The site on nitrogen regulatory protein P-II poses a mixed chemical problem. Its strands expose greasy side chains and backbone groups able to form hydrogen bonds, while arginines and lysines crowd the surroundings. A binder has to cover the nonpolar surface and accommodate those charges at once.

Target sequence: MFLIQAIIRPEKMAEVTDALAEADIQALTKVPVIGRGRQSGLKVGDICYKELPKEMIMTVVEDYMKDDAVQTIIKTARVGEGNRGDGRVFVIPVAESYNIRTGEQDDE

Starting binder, an 89-residue miniprotein: GVEVTAQSYLGRGTDVDDDGEEYTYYELLINIFTKDENGDYYFTPVLIEIDEPAPEDEPIDDVLRKLEPAEQEAVRAAVAEAWRIIRNR

A model of the two together, with the target as the first chain:
Amino acid sequence: MFLIQAIIRPEKMAEVTDALAEADIQALTKVPVIGRGRQSGLKVGDICYKELPKEMIMTVVEDYMKDDAVQTIIKTARVGEGNRGDGRVFVIPVAESYNIRTGEQDDE
Amino acid sequence: GVEVTAQSYLGRGTDVDDDGEEYTYYELLINIFTKDENGDYYFTPVLIEIDEPAPEDEPIDDVLRKLEPAEQEAVRAAVAEAWRIIRNR
Repeated sequence: MFLIQAIIRPEKMAEVTDALAEADIQALTKVPVIGRGRQSGLKVGDICYKELPKEMIMTVVEDYMKDDAVQTIIKTARVGEGNRGDGRVFVIPVAESYNIRTGEQDDE
Repeated sequence: GVEVTAQSYLGRGTDVDDDGEEYTYYELLINIFTKDENGDYYFTPVLIEIDEPAPEDEPIDDVLRKLEPAEQEAVRAAVAEAWRIIRNR
């Protein structure tokens, strides 16, 4: 079981969440992100940092769904064939998961 | 008082500059979990890009201004740890 934290361009959120829903991943949380990134300058080798708008999707997936979830996010979140600033997907193992209604721990 | 915990994750990327030379950059995700003085819980994810090679005192004041003092301390600690990792690779 993995927690997926995908950081994407805000304007891609609707497309990504729709694509995840088509892949049967409907249970997700959207979280605003405080982002800071490189600003393109006119001078070569100069790097300016400024606020970067990003949003996070959080969803928990079973092991067998993880690769499909990650690829769905990547394909849908990128601009064109991919650009710096399209985002990043972090895949985090979930050690334990419990159902609140029953108090039961999820099986592996 | 305000209680803060943080978890951080460091990702690496490569890109090509205007001269066609390849360079490495890092993306530091800091997941900040805050319990405020009223007992309310907040989750604040922070993303910082770190270009290689970067100075030890890379300016993050624009990020820090959006955060509570205890959250600022968590961000500074995460950035310092990321720098330790980058320098030892």

All structures and binding effects described here are computed predictions, with no laboratory test behind them. Each design mutates the reference, meaning the best binder so far, and is compared with it. In the starting model, the binder's third strand pairs with target Ile34 and Arg36.

## Design 1

What do R12L + Y25H, in the binder's first and second strands, do?

Result: The modelled interface is about as good as before, and the reference stays. Binder position 12 loses its backbone hydrogen bond to target Arg88, and His25 gives up the tyrosine's packing against target Arg84. Two salt bridges to Arg84 also go, but a new backbone hydrogen bond to it from binder Val16 may compensate.

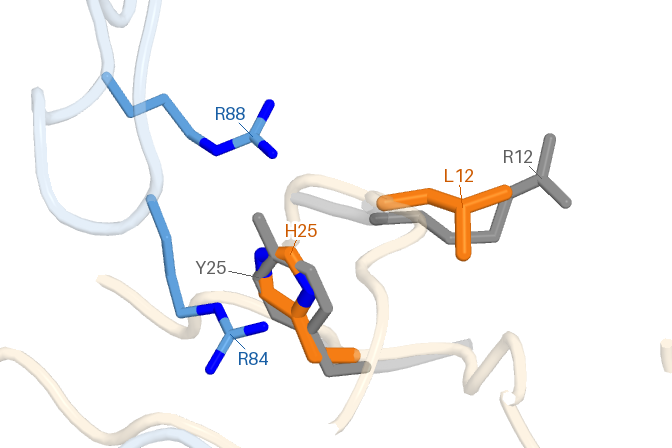
R12L + Y25H near target Arg84 and Arg88, with old side chains gray, new ones orange and target residues blue. The close-ups each come from a single predicted structure, whose polar contacts are dashed; only those that persist from model to model count as bonds in the text.

## Design 2

How does the binder respond to R12Q + L47M, in its first and third strands?

Result: Predicted binding hardly changes, so neither mutation is kept. Gln12 retains the backbone bond to target Arg88. Met47, flexible and nonpolar, rests against target Ile7 as leucine did and preserves the strand pairing.

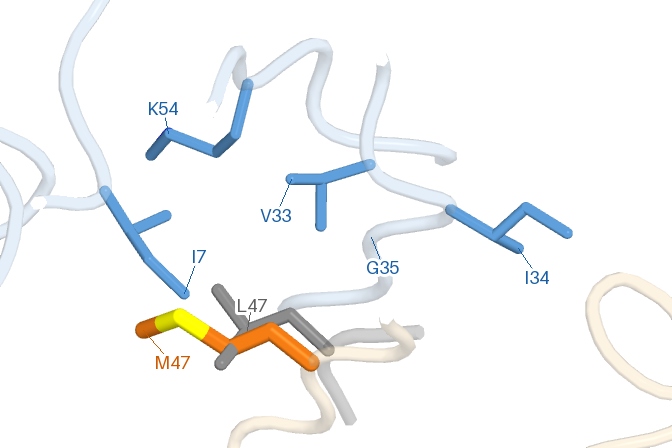
L47M beside target Ile7, Ile34 and Lys54.

## Design 3

What follows from N31H in the second strand?

Result: The design is expected to be a weaker binder and is dropped. Binder Asn31 hydrogen-bonds to target Gln5, whereas the histidine variant cannot be placed reliably on the target. The ring may be too bulky or wrongly shaped to replace the small amide.

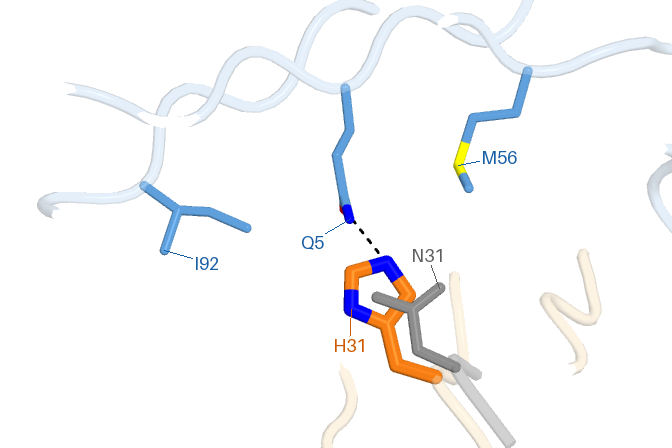
N31H with target Gln5, Met56 and Ile92.

## Design 4

Does reversing a first-strand charge with R12E matter?

Result: The modelled interface holds level, leaving the reference in place. Glu12 makes the same bond to target Arg88 as arginine and glutamine did. That bond uses the binder's backbone, which probably explains the indifference to charge.

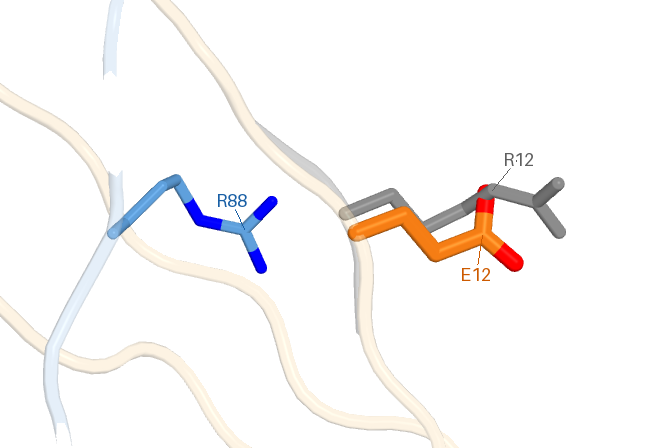
R12E next to target Arg88.

## Design 5

What happens with I48K + P59R, in the third strand and a loop?

Result: Expected binding is much the same, and the pair is set aside. Binder Pro59 had a backbone hydrogen bond to target Arg36, which Ile48 only grazed; neither replacement holds a lasting contact. Meanwhile, binder Asp15 takes over from Asp51 in a salt bridge to target Arg84.

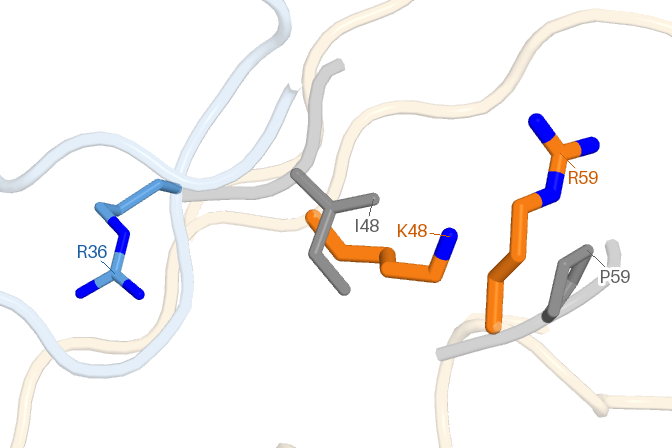
I48K + P59R around target Arg36.

## Design 6

How does L47F, in the third strand, fare?

Result: The modelled interface improves, making this the reference. Binder Phe47 keeps leucine's contact with target Ile7 and its backbone bonds to Ile34 and Arg36, and additionally reaches target Phe90. The broad aromatic ring seems to fill this nonpolar patch better than leucine or methionine.

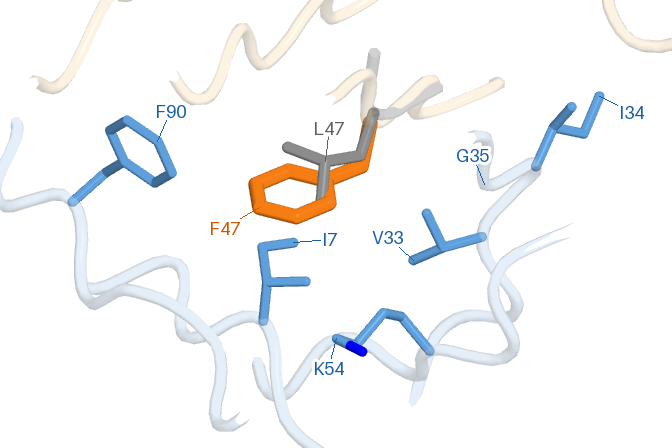
L47F among target Ile7, Val33, Lys54 and Phe90.

## Design 7

What comes of G13D + P53D, in the first strand and a loop?

Result: The design is expected to be a stronger binder and becomes the reference. Binder Asp13 forms a salt bridge with target Arg88, which glycine scarcely reached. Asp53 goes from no stable contact to brushing target Val44 and Ile47, while binder Asp51 and Glu58 gain contacts with target Tyr49. The salt bridge is a plausible cause, but neither mutation is tested alone.

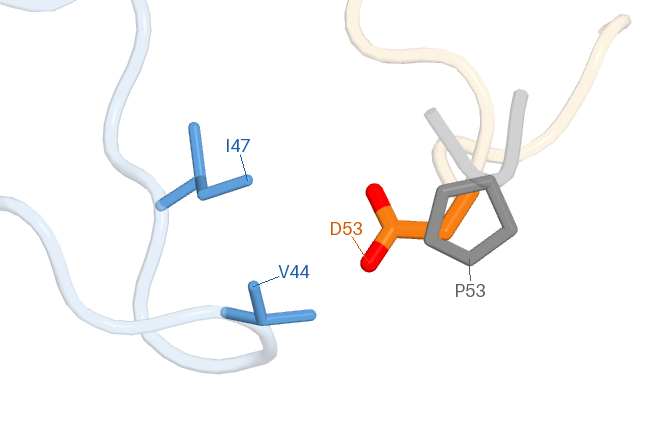
P53D near target Val44 and Ile47.

## Design 8

What is the effect of F43V + D51P, both in the third strand?

Result: The modelled interface deteriorates sharply, and both are discarded. Binder Phe43 covered target Val31, Met56 and Met58, while the smaller valine just skims Val31. Pro51 leans on target Tyr49 but loses aspartate's hydrogen bonds to it and its salt bridges with target Arg38 and Arg84. Either loss could be responsible.

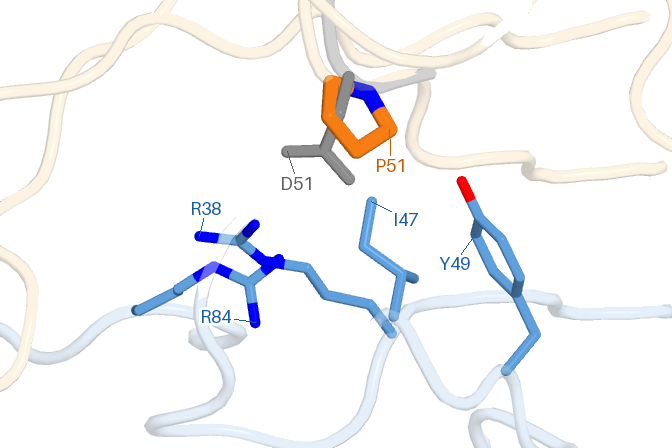
D51P with target Arg38, Ile47, Tyr49 and Arg84.

## Design 9

Where does F47P, in the same strand, lead?

Result: A far weaker binder is predicted, so Phe47 stays. Proline still meets target Ile7 but loses the ring's contacts with target Lys54, Arg88 and Phe90. Lacking an amide hydrogen, it also forfeits the backbone bond to target Ile34. Packing and strand pairing probably suffer together.

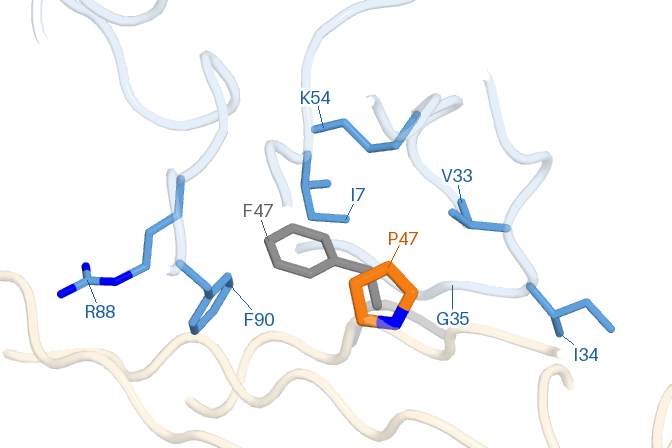
F47P among target Ile7, Ile34, Arg88 and Phe90.

## Design 10

What does R65A do in the binder's first helix?

Result: The modelled interface is essentially unaffected, and the reference stands. Neither arginine nor alanine contacts the target consistently here, so there is apparently little to gain or lose.

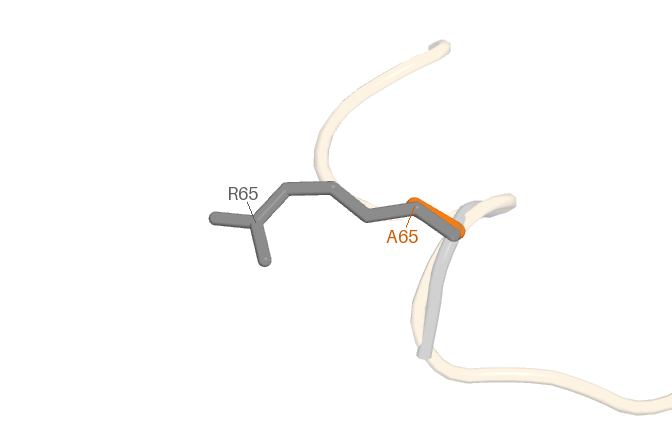
R65A, with no target residue close enough to draw.

## Design 11

Does V46I, in the third strand, make a difference?

Result: Predicted binding stays about even, and valine is retained. Both branched side chains lie against target Ile34. The extra carbon brings no new partner, and binder Leu67 loses its contact with that same isoleucine.

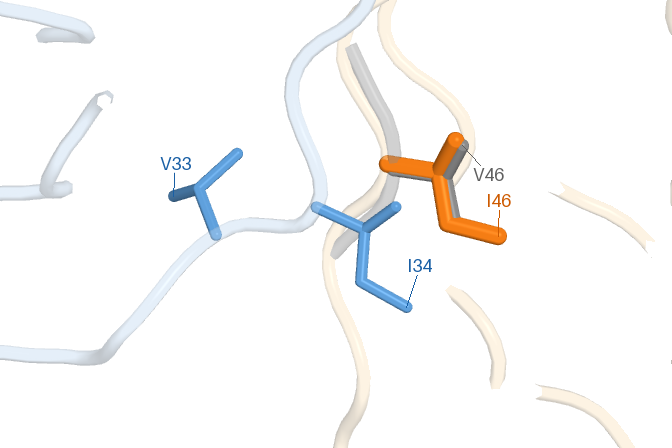
V46I beside target Val33 and Ile34.

## Design 12

How do Y9L + L67F, in the first strand and a loop, play out?

Result: The modelled interface improves, and both mutations enter the reference. Binder Leu9 covers target Phe90 and Ile92 as tyrosine did, and Phe67 takes leucine's place against target Ile34. Binder Leu29 gains contact with target Ile7, though Phe47 loses target Lys54 and Phe90. A snugger nonpolar fit is possible, but the contacts do not clearly explain the gain.

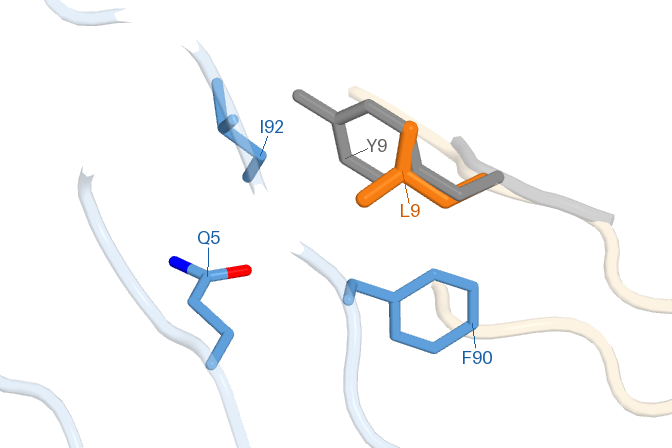
Y9L with target Gln5, Phe90 and Ile92.

## Design 13

What changes when E58D shortens a loop side chain?

Result: Expected binding barely moves, so Glu58 remains. The aspartate keeps the contact with target Tyr49 and adds a salt bridge to target Arg36. An exposed ion pair may be worth little when water competes for both charges.

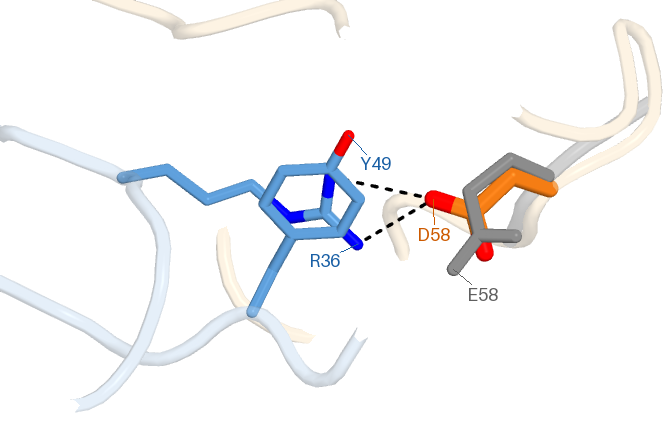
E58D near target Arg36 and Tyr49.

## Design 14

How does the second strand take E27A + L29D?

Result: The modelled interface deteriorates severely, and the pair is rejected. No trustworthy bound arrangement emerges. Binder Glu27 had formed a salt bridge with target Arg88, and Leu29 sat against target Ile7, Met56 and Phe90. Removing an ion pair and burying a charge could each be costly, and their effects are not separated.

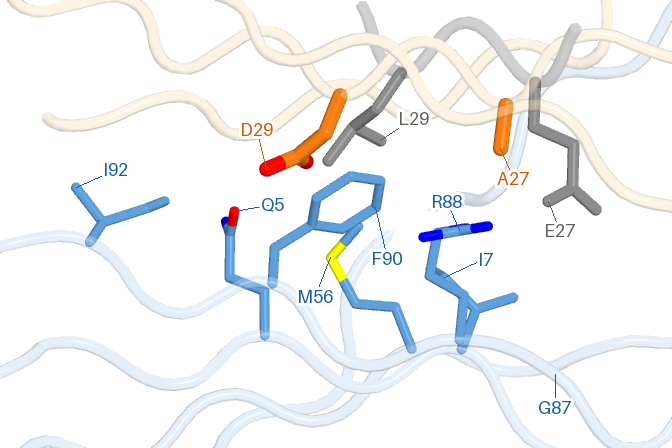
E27A + L29D facing target Ile7, Met56, Arg88 and Phe90.

## Design 15

What results from L10F + D18G, in the first strand and a loop?

Result: Binding is expected to weaken, and the reference is unchanged. Binder Phe10, like leucine, only grazes target Phe90. Gly18 gains a backbone bond with target Gly41, where aspartate had no steady partner. However, the salt bridge from binder Asp13 to target Arg88 and a hydrogen bond from binder Asp51 to target Tyr49 disappear, perhaps outweighing that gain.

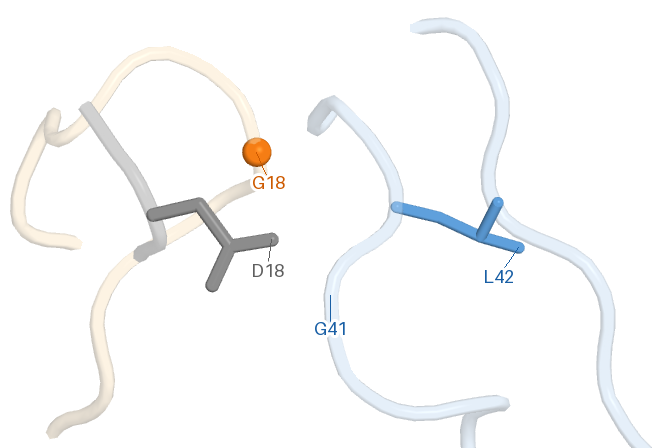
D18G near target Gly41 and Leu42, with the old binder laid onto the new pose.

## Design 16

What about G11Y + I60D, also in the first strand and a loop?

Result: The design is expected to be a much weaker binder and goes no further. Its position on the target is uncertain. Binder Gly11 lay just within reach of target Arg88 and Phe90, where tyrosine may not fit, and Ile60 rested against target Arg36. Crowding, lost packing or both could be to blame.

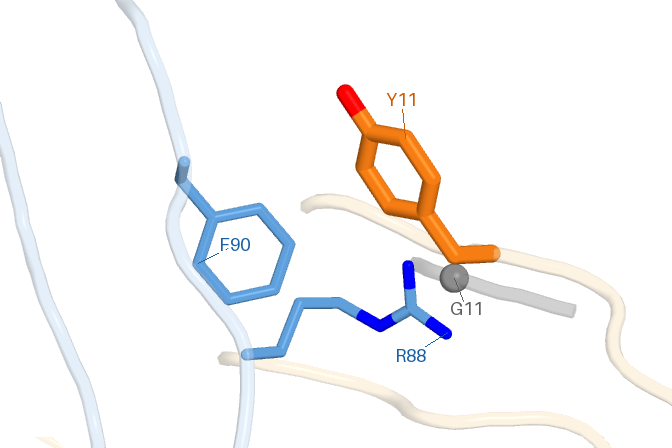
G11Y beside target Arg88 and Phe90.

## Design 17

How do the third-strand neighbours V46A + F47L behave?

Result: The modelled interface deteriorates, so neither is adopted. Binder Ala46 packs against target Ile34, which valine only brushes in this reference. Leu47 keeps the strand pairing and target Ile7 but loses target Arg88. This fits the earlier preference for phenylalanine, although alanine may contribute.

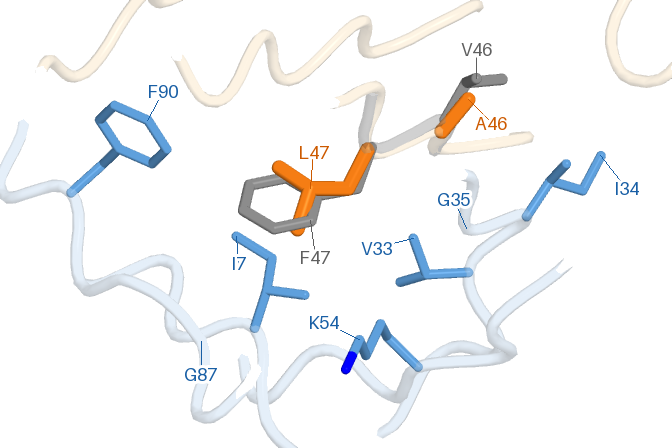
V46A + F47L with target Ile7, Val33, Ile34 and Phe90.

## Design 18

What does V63A bring to the first helix?

Result: A weaker binder is predicted, and Val63 is kept. Alanine still touches target Arg36, but binder Asp62 and Lys66 lose their packing against target Arg36 and Ile34, respectively. Valine's bulk may help seat the helix.

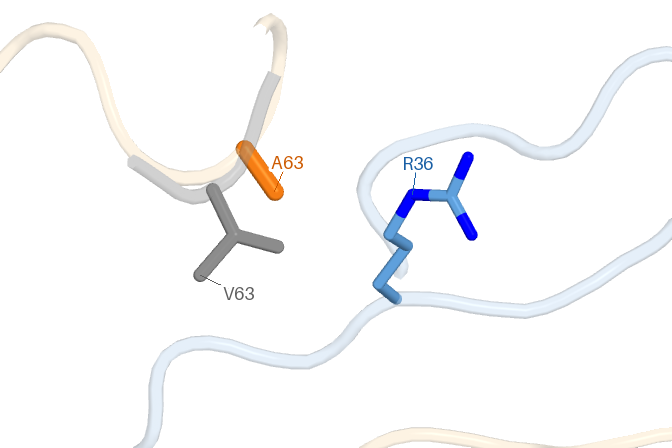
V63A against target Arg36.

## What this target wants

The best binder is design 12, carrying Y9L + G13D + L47F + P53D + L67F. Its interface is confidently modelled, and it is expected to be a far stronger binder than the starting design.

Final sequence: GVEVTAQSLLGRDTDVDDDGEEYTYYELLINIFTKDENGDYYFTPVFIEIDEDAPEDEPIDDVLRKFEPAEQEAVRAAVAEAWRIIRNR

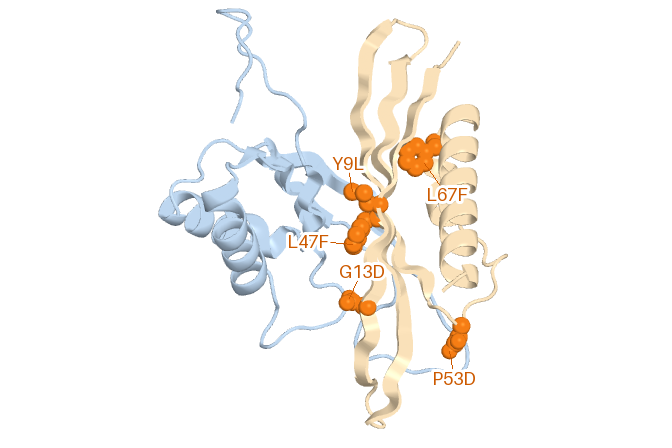
The final complex, with the target pale blue, the binder pale orange and side chains that differ from the start as orange spheres.

The predictions favor a third strand that pairs with target Ile34 and Arg36 through binder positions 45, 47 and 49, with phenylalanine at 47. Around it, they favor nonpolar cover: binder Leu9, Leu29 and Phe43 over target Ile7, Val31, Met56, Met58, Phe90 and Ile92, Phe67 on target Ile34, and Ile60 and Val63 along target Arg36. Binder Asn31 supplies a compact polar partner for target Gln5.

At the rim, the favored design sets binder Asp13 and Glu27 against target Arg88, Glu49 and Asp51 against target Arg84, and Asp62 against target Arg36. Extra salt bridges do not automatically help, and binder positions 12 and 65 appear tolerant.

The models argue against proline at binder position 47, histidine at 31 and alanine at 63. With less certainty, because these mutations came in pairs, they also discourage shrinking Phe43, removing the acids at 27 and 51, placing bulk at 11, and putting charge at 29 or 60.